Changing a minibinder against SpoIIAA-like

The target is the SpoIIAA-like protein: MKPITVDGGKGTVDISAEGVLLLVWNPETVLAADDVHAAISKINEVADGVEYPMLIDITHTRAVTRQAKSAFSTKCAASRIALLGSNPVNRVIANFAMARRTLPCPTRFFASRDEAMAWLLEARRPVA

The starting binder is: MSPEERRYEEFMRETARIRRETRGDRAEMYRRIARAAREYLDIDLSERDLRQLVRFVDAEFGNQ

Co-folded model of the target and the binder:
């Protein structure tokens, strides 16, 4: 399970031992629509037709543009999405987006990685 | 919509209203938005956070 670089080099995609797809953005990234589309493309490539619960770590991102928000409406290989970060303004923006229900799958914001993982794994039952 | 989700939506609408009402007075705008963030959401926003938030609000509720 080696992390795979998103085209453009702003983040990495990996699948954890628990079967959670991990998207981690590099520090101080500004996320534009092209960046989100590149990440979705890499996610779909790695997932190879399988839907995964997904953890997106935005703890260290600098900003998310309006165009990047629109790109999240694109269907991807996610059964549900946990956004992980302690940045208060990103929390406000993400929770506003959730209140408007513009996202294509269940999406929640977490400040704790353990809580995020627990929520994501509710959607996956034990692998036989 | 949950009560928590409603609070975030109301805060964002209040921020947009403050932005319109304080046109040309950035210090007053930031003071009122920071106060609203504490009152609605119990969070403290830095000046950097406030700049990012206002940029987002302008794109979402007004001209870009």
């Amino acid at each position: 399970m080696k992390p795979i670089t998103v085209d453009g080099g702003k983040g990495t995609v990996d699948i954890s031992a628990e079967g959670v797809l991990l998207l981690v953005w590099n520090p101080e990234t500004v996320l534009a629509a092209d960046d989100v589309h590149a990440a979705i493309s890499k996610i779909n490539e790695v997932a190879d037709g399988v839907e995964y619960p997904m953890l997106i770590d935005i703890t260290h991102t600098r900003a998310v543009t309006r165009q990047a928000k629109s790109a999240f409406s694109t269907k991807c290989a996610a059964s549900r999405i946990a956004l992980l970060g302690s940045n208060p303004v990103n929390r406000v923006i993400a929770n506003f987006a959730m209140a408007r229900r513009t996202l294509p799958c269940p999406t929640r914001f977490f400040a704790s990685r353990d809580e995020a993982m627990a929520w994501l794994l509710e959607a996956r039952r034990p692998v036989a | 919509m949950s009560p928590e989700e409603r609070r975030y939506e109301e805060f964002m609408r209040e921020t947009a209203r403050i932005r319109r009402e304080t046109r040309g007075d950035r210090a007053e705008m930031y003071r009122r938005i920071a106060r609203a963030a504490r009152e609605y959401l119990d969070i403290d926003l830095s000046e950097r956070d406030l700049r990012q938030l206002v940029r987002f609000v302008d794109a979402e509720f007004g001209n870009q």

Every structure, and the effect of every substitution, is inferred from computer predictions rather than measured.

Round 1. What follows from T15->V and F56->L in the binder? T15, in helix 1, has no lasting contact, while F56, in helix 3, rests on target I93 and F96.

Prediction: The design ranks below the start, which remains the current lead. No reliable binding arrangement emerges. Leucine may cover this hydrophobic patch less well than a ring, though either substitution could be responsible.

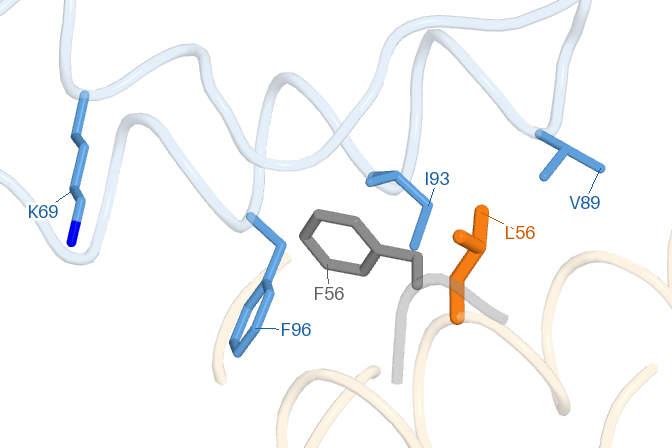
Binder F56->L near target I93 and F96, with the old side chain gray, the new one orange and target residues blue. In every panel, a dashed line is a polar contact in that particular model; the text counts only contacts that most of the models share.

Round 2. How does the binder loop respond to D44->K and L45->R? D44 grazes target P88, and L45 packs against it.

Prediction: The modelled interface deteriorates, leaving the binder's placement uncertain. Trading a nonpolar contact for added positive charge may be the cost.

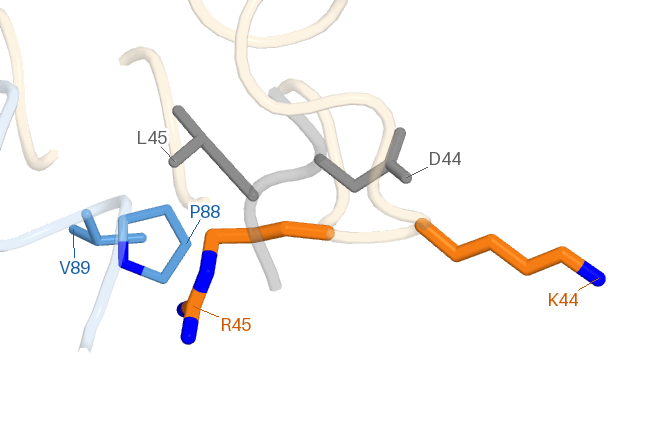
Binder D44->K and L45->R beside target P88 and V89.

Round 3. What about I43->R and D44->Y in the same loop? I43 lightly touches target P88, R91 and V92, and D44 just reaches P88.

Prediction: The pair is expected to weaken binding. Without a dependable structure, contacts cannot show why.

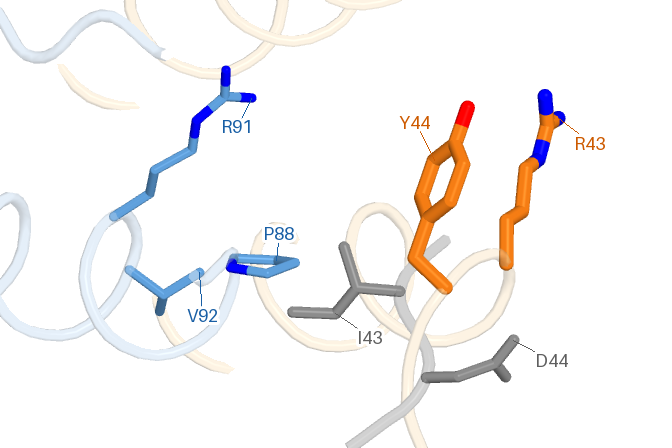
Binder I43->R and D44->Y with target P88, R91 and V92.

Round 4. What do Y8->L and A59->E do? Binder Y8, in helix 1, lies against target V92 and N95, and the backbone of A59, in helix 3, hydrogen-bonds to target R66.

Prediction: The pair is tolerated, ranking about level with the start, and is not kept. L8 touches target V92, N95 and F96, while E59 has no steady partner. Leucine seems able to supply the packing here without an aromatic ring.

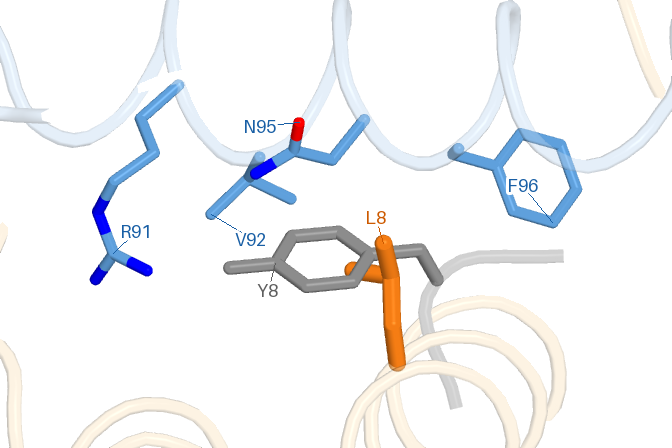
Binder Y8->L among target R91, V92, N95 and F96.

Round 5. What does I43->R do alone, replacing the loop isoleucine that skims target P88, R91 and V92?

Prediction: It is damaging, and the binder cannot be placed reliably. In the starting sequence, this loop may accommodate a long, charged side chain poorly.

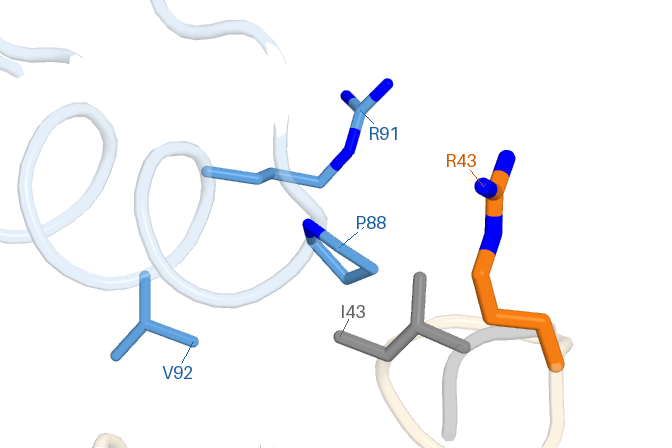
Binder I43->R next to target P88, R91 and V92.

Round 6. How do R55->E and E60->Q affect helix 3? Binder R55 has no steady partner, while E60 forms salt bridges with target R66, K69 and R100 and touches F96.

Prediction: The modelled interface improves, and this design becomes the current lead. E55 brushes target R62, Q60 packs against target R66, and binder M1 and E9 reach target R100 and A99, respectively. The salt bridges appear dispensable, perhaps because a neutral amide is easier to withdraw from water, but neither substitution is tested alone.

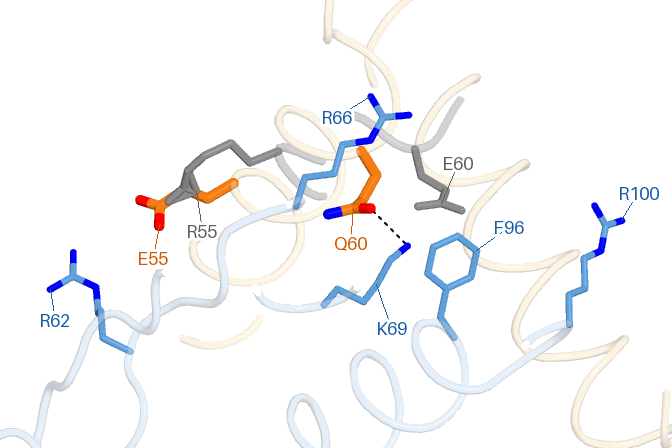
Binder R55->E and E60->Q with target R62, R66, K69, F96 and R100.

Round 7. What happens with M12->L and F56->K? Binder M12, in helix 1, meets target F96, and F56 covers target I93 and F96.

Prediction: A much weaker binder is expected, with no trustworthy placement. Putting lysine's charge on a hydrophobic patch is a likely cause, although M12->L may contribute.

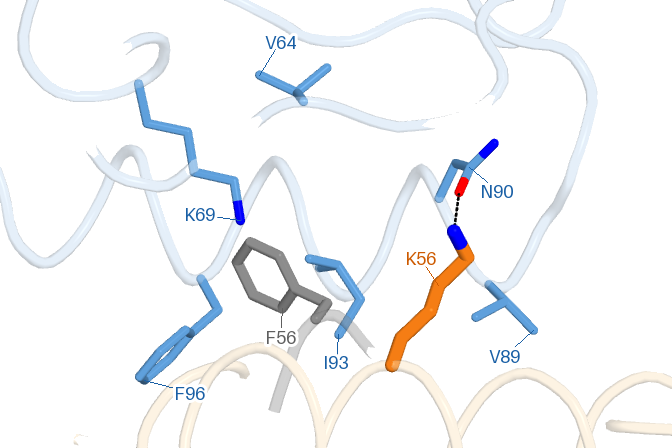
Binder F56->K facing target V64, V89, I93 and F96.

Round 8. What if F56->Y adds a hydroxyl to the binder ring lying on target I93 and F96?

Prediction: The design ranks lower. Y56 keeps both contacts, but binder M1 and E9 lose target R100 and A99. The site may prefer a wholly nonpolar ring, consistent with the leucine and lysine results.

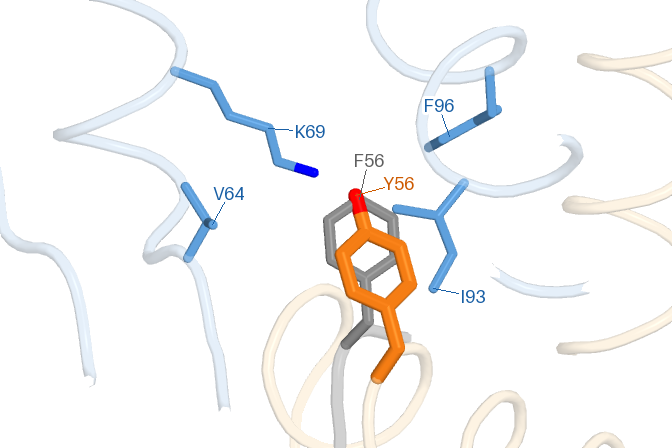
Binder F56->Y with target V64, K69, I93 and F96.

Round 9. How does Q60->D fare, replacing the helix 3 glutamine that leans on target R66?

Prediction: Binding is expected to weaken. D60 makes a backbone hydrogen bond to target R66 and a salt bridge with K69, while helix 1 loses contacts with target F96 and R100. Glutamine's reach and neutrality may matter more than pairing charges.

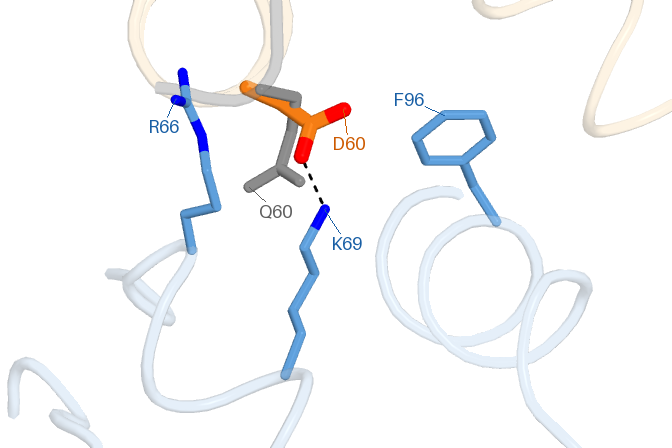
Binder Q60->D near target R66, K69 and F96.

Round 10. What comes of D49->L, where the helix 3 aspartate sits against target V89?

Prediction: The substitution is severely damaging, and no convincing complex forms. Leucine would seem to suit a valine neighbour, so this contact does not explain the result.

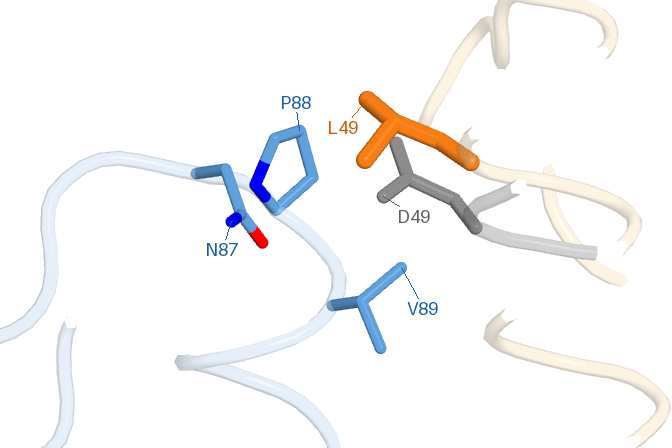
Binder D49->L beside target N87, P88 and V89.

Round 11. What is the effect of L45->R with R48->M? Binder loop residue L45 lies on target P88 and V89, and R48, in helix 3, forms a salt bridge with target E28.

Prediction: The modelled interface deteriorates. R45 holds no steady contact, and M48 only grazes target V89. New contacts elsewhere, including a salt bridge from binder D49 to target R62, apparently do not make up for the losses.

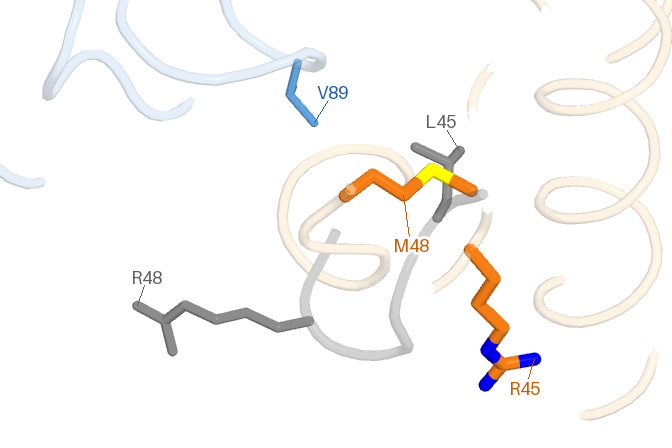
Binder L45->R and R48->M near target V89, with the old binder overlaid on the new pose.

Round 12. What does F11->A do in helix 1, where the binder's ring meets target V92?

Prediction: A weaker binder is expected. A11 makes no lasting contact, probably because a methyl group cannot span the gap to the valine.

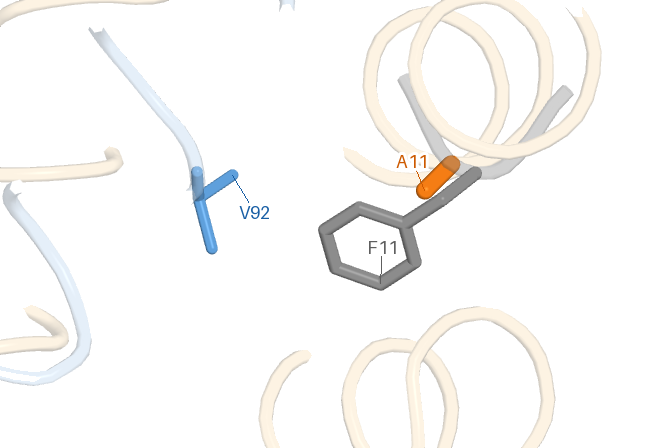
Binder F11->A opposite target V92.

Round 13. How does helix 3 take L53->V and F61->I? Binder L53 just reaches target V89 and V92, while F61 rests on target F96.

Prediction: The design ranks far lower, and its placement is unresolved. Both new side chains branch close to the backbone, which may destabilize the helix or disturb its packing.

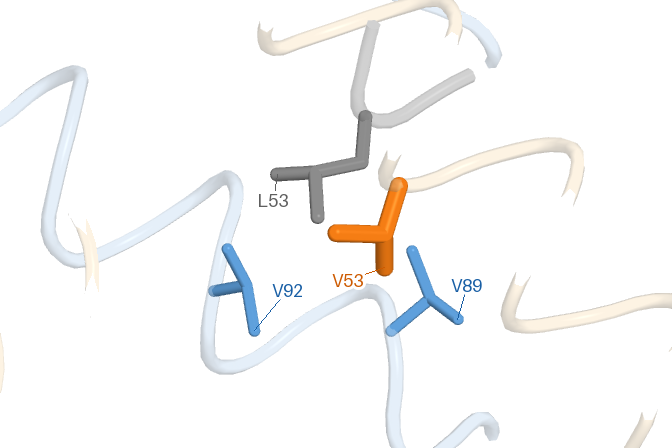
Binder L53->V near target V89 and V92.

Round 14. What does I43->R do in the current lead, whose loop isoleucine lightly touches target P88 and V92?

Prediction: Binding is expected to strengthen greatly, and the substitution is kept. R43 packs against target P88. Binder Y8 leaves target V92 and gains F96 and A99, while binder E5 hydrogen-bonds to the backbone of target R100. The same substitution is damaging in round 5, so its value depends on R55->E, E60->Q or both, perhaps because they seat the binder differently.

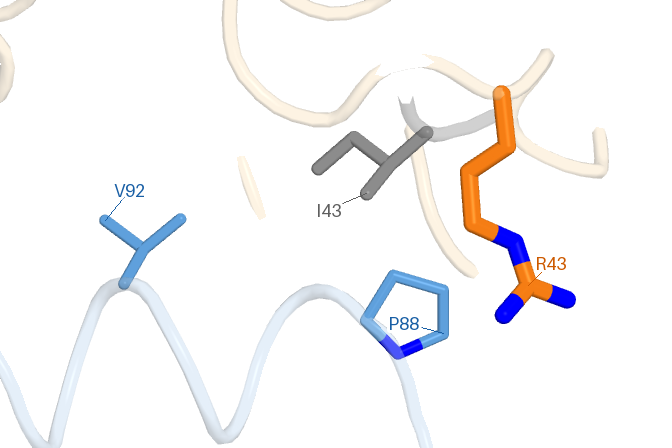
Binder I43->R alongside target P88 and V92.

Round 15. What results from M29->Q and Q60->E? Binder M29, in helix 2, has no regular contact. Q60 hydrogen-bonds to the backbone of target V64 and lies against R66 and F96.

Prediction: The modelled interface deteriorates sharply. Q29 also lacks a partner. E60 touches target F96 and bonds through its backbone to R66, but the V64 bond is gone. Glutamate lacks glutamine's hydrogen-bond donor, a plausible cause, though an effect of M29->Q on the fold is possible.

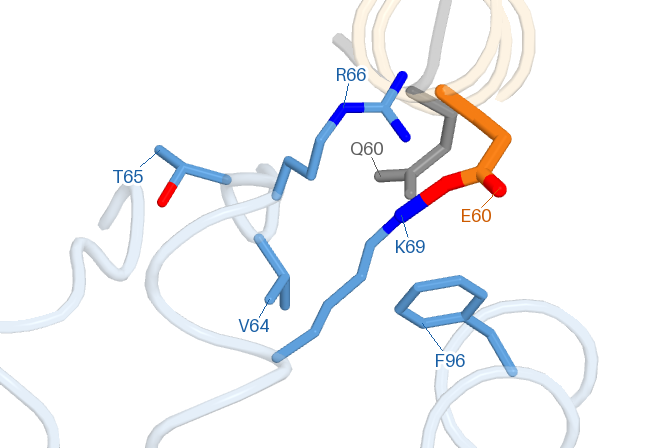
Binder Q60->E among target V64, R66 and F96.

Round 16. What about E55->Y and N63->P? Binder E55 lies against target R62 and forms a salt bridge with it, while N63, in the tail, has no steady contact.

Prediction: The design ranks higher and becomes the current lead. Y55 spreads over target V30, R62 and A63, and P63 finds no partner. The ring's broad surface may explain the gain, though proline could also help by stiffening the tail.

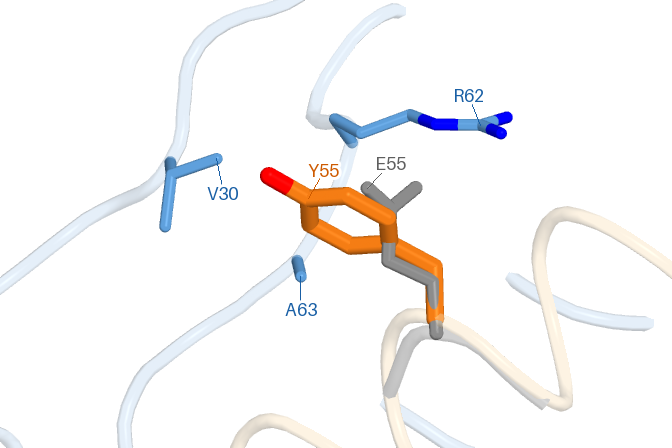
Binder E55->Y with target V30, R62 and A63.

Round 17. How do L41->H and F61->Q fare? Binder L41, in helix 2, sits on target V92, and F61 now only skims target R66.

Prediction: Together they are damaging. H41 contacts target P88, binder R43 loses that contact, and Q61 has no lasting partner. Histidine may displace the arginine, and both polar replacements could loosen the binder's own packing.

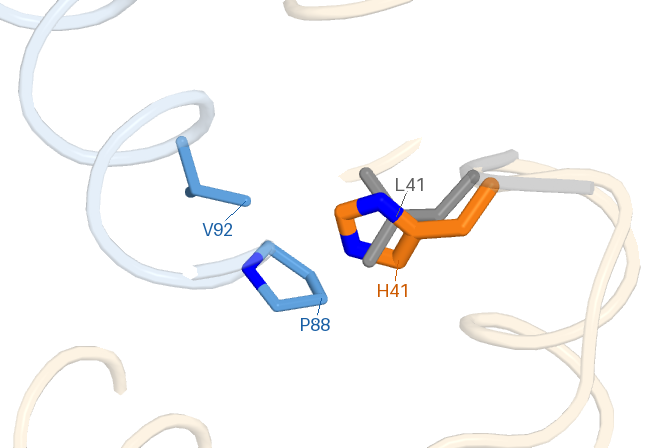
Binder L41->H near target P88 and V92.

Round 18. What follows from E9->D and Q52->M? Binder E9, in helix 1, forms a salt bridge with target R100. Q52, in helix 3, hydrogen-bonds to the backbone of target T61 and R62 and touches V89.

Prediction: The pair is expected to weaken binding. D9 keeps the salt bridge and M52 still meets V89, so the lost hydrogen bonds are the likelier cause.

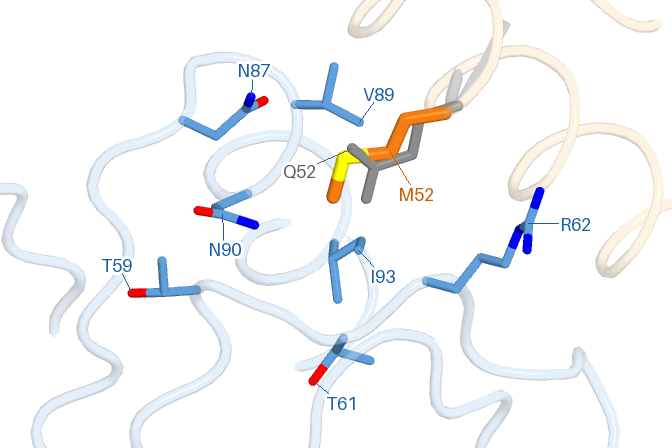
Binder Q52->M beside target T61, R62 and V89.

Round 19. What happens with Y55->R and Q60->E? Binder Y55 covers target V30, R62 and A63, while Q60 hydrogen-bonds with target V64 and R66 and packs against R66 and F96.

Prediction: The design ranks far lower, with no reliable arrangement. Arginine may be repelled by target R62, and glutamate cannot donate the bond to V64.

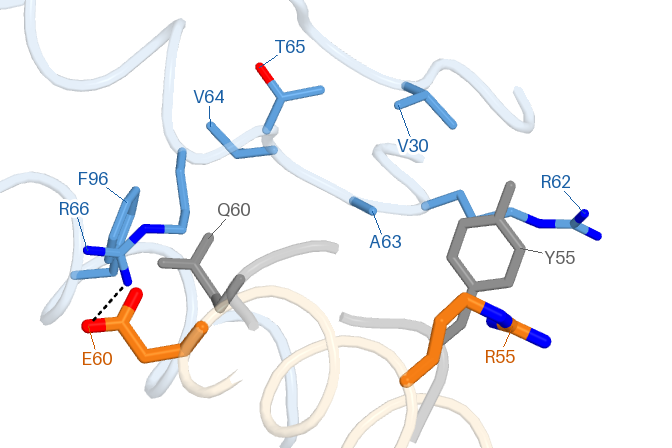
Binder Y55->R and Q60->E with target V30, R62, A63, V64, R66 and F96.

The best design comes from round 16. It carries I43->R, R55->Y, E60->Q and N63->P, ranks far above the start and has a confidently predicted interface.

Its sequence is: MSPEERRYEEFMRETARIRRETRGDRAEMYRRIARAAREYLDRDLSERDLRQLVYFVDAQFGPQ

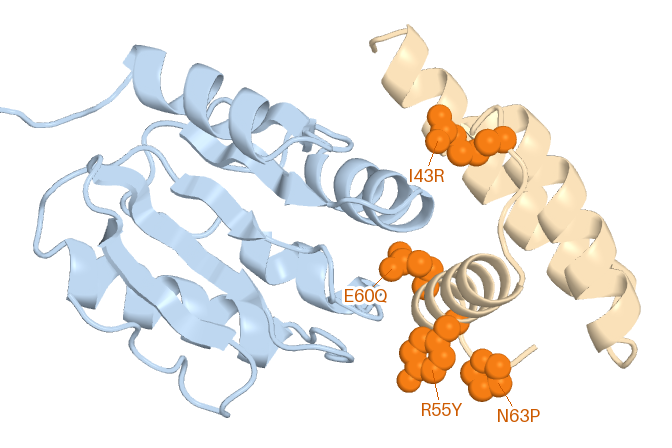
The whole final complex, with the target pale blue, the binder pale orange and side chains that differ from the start as orange spheres.

The predictions favor a binder that covers the target's hydrophobic stretch of P88, V89, V92, I93 and F96. Phenylalanine is preferred at binder position 56, supported by leucines at 41, 45 and 53 and a large side chain at 11. Position 8 appears to accept tyrosine or leucine, at least in the starting design.

Around that patch, they favor glutamines at binder positions 52 and 60 to hydrogen-bond with the target backbone, tyrosine at 55 to cover target V30, R62 and A63, and arginine at 43 against target P88 once helix 3 has been changed. Binder E5 and E9 engage target R100.

They argue against charge or a hydroxyl at binder position 56, an acid at 60 despite the basic target residues nearby, arginine at 45, leucine at 49, and the branched pair at 53 and 61. Several of these preferences rest on paired substitutions, so they are less certain for any single position.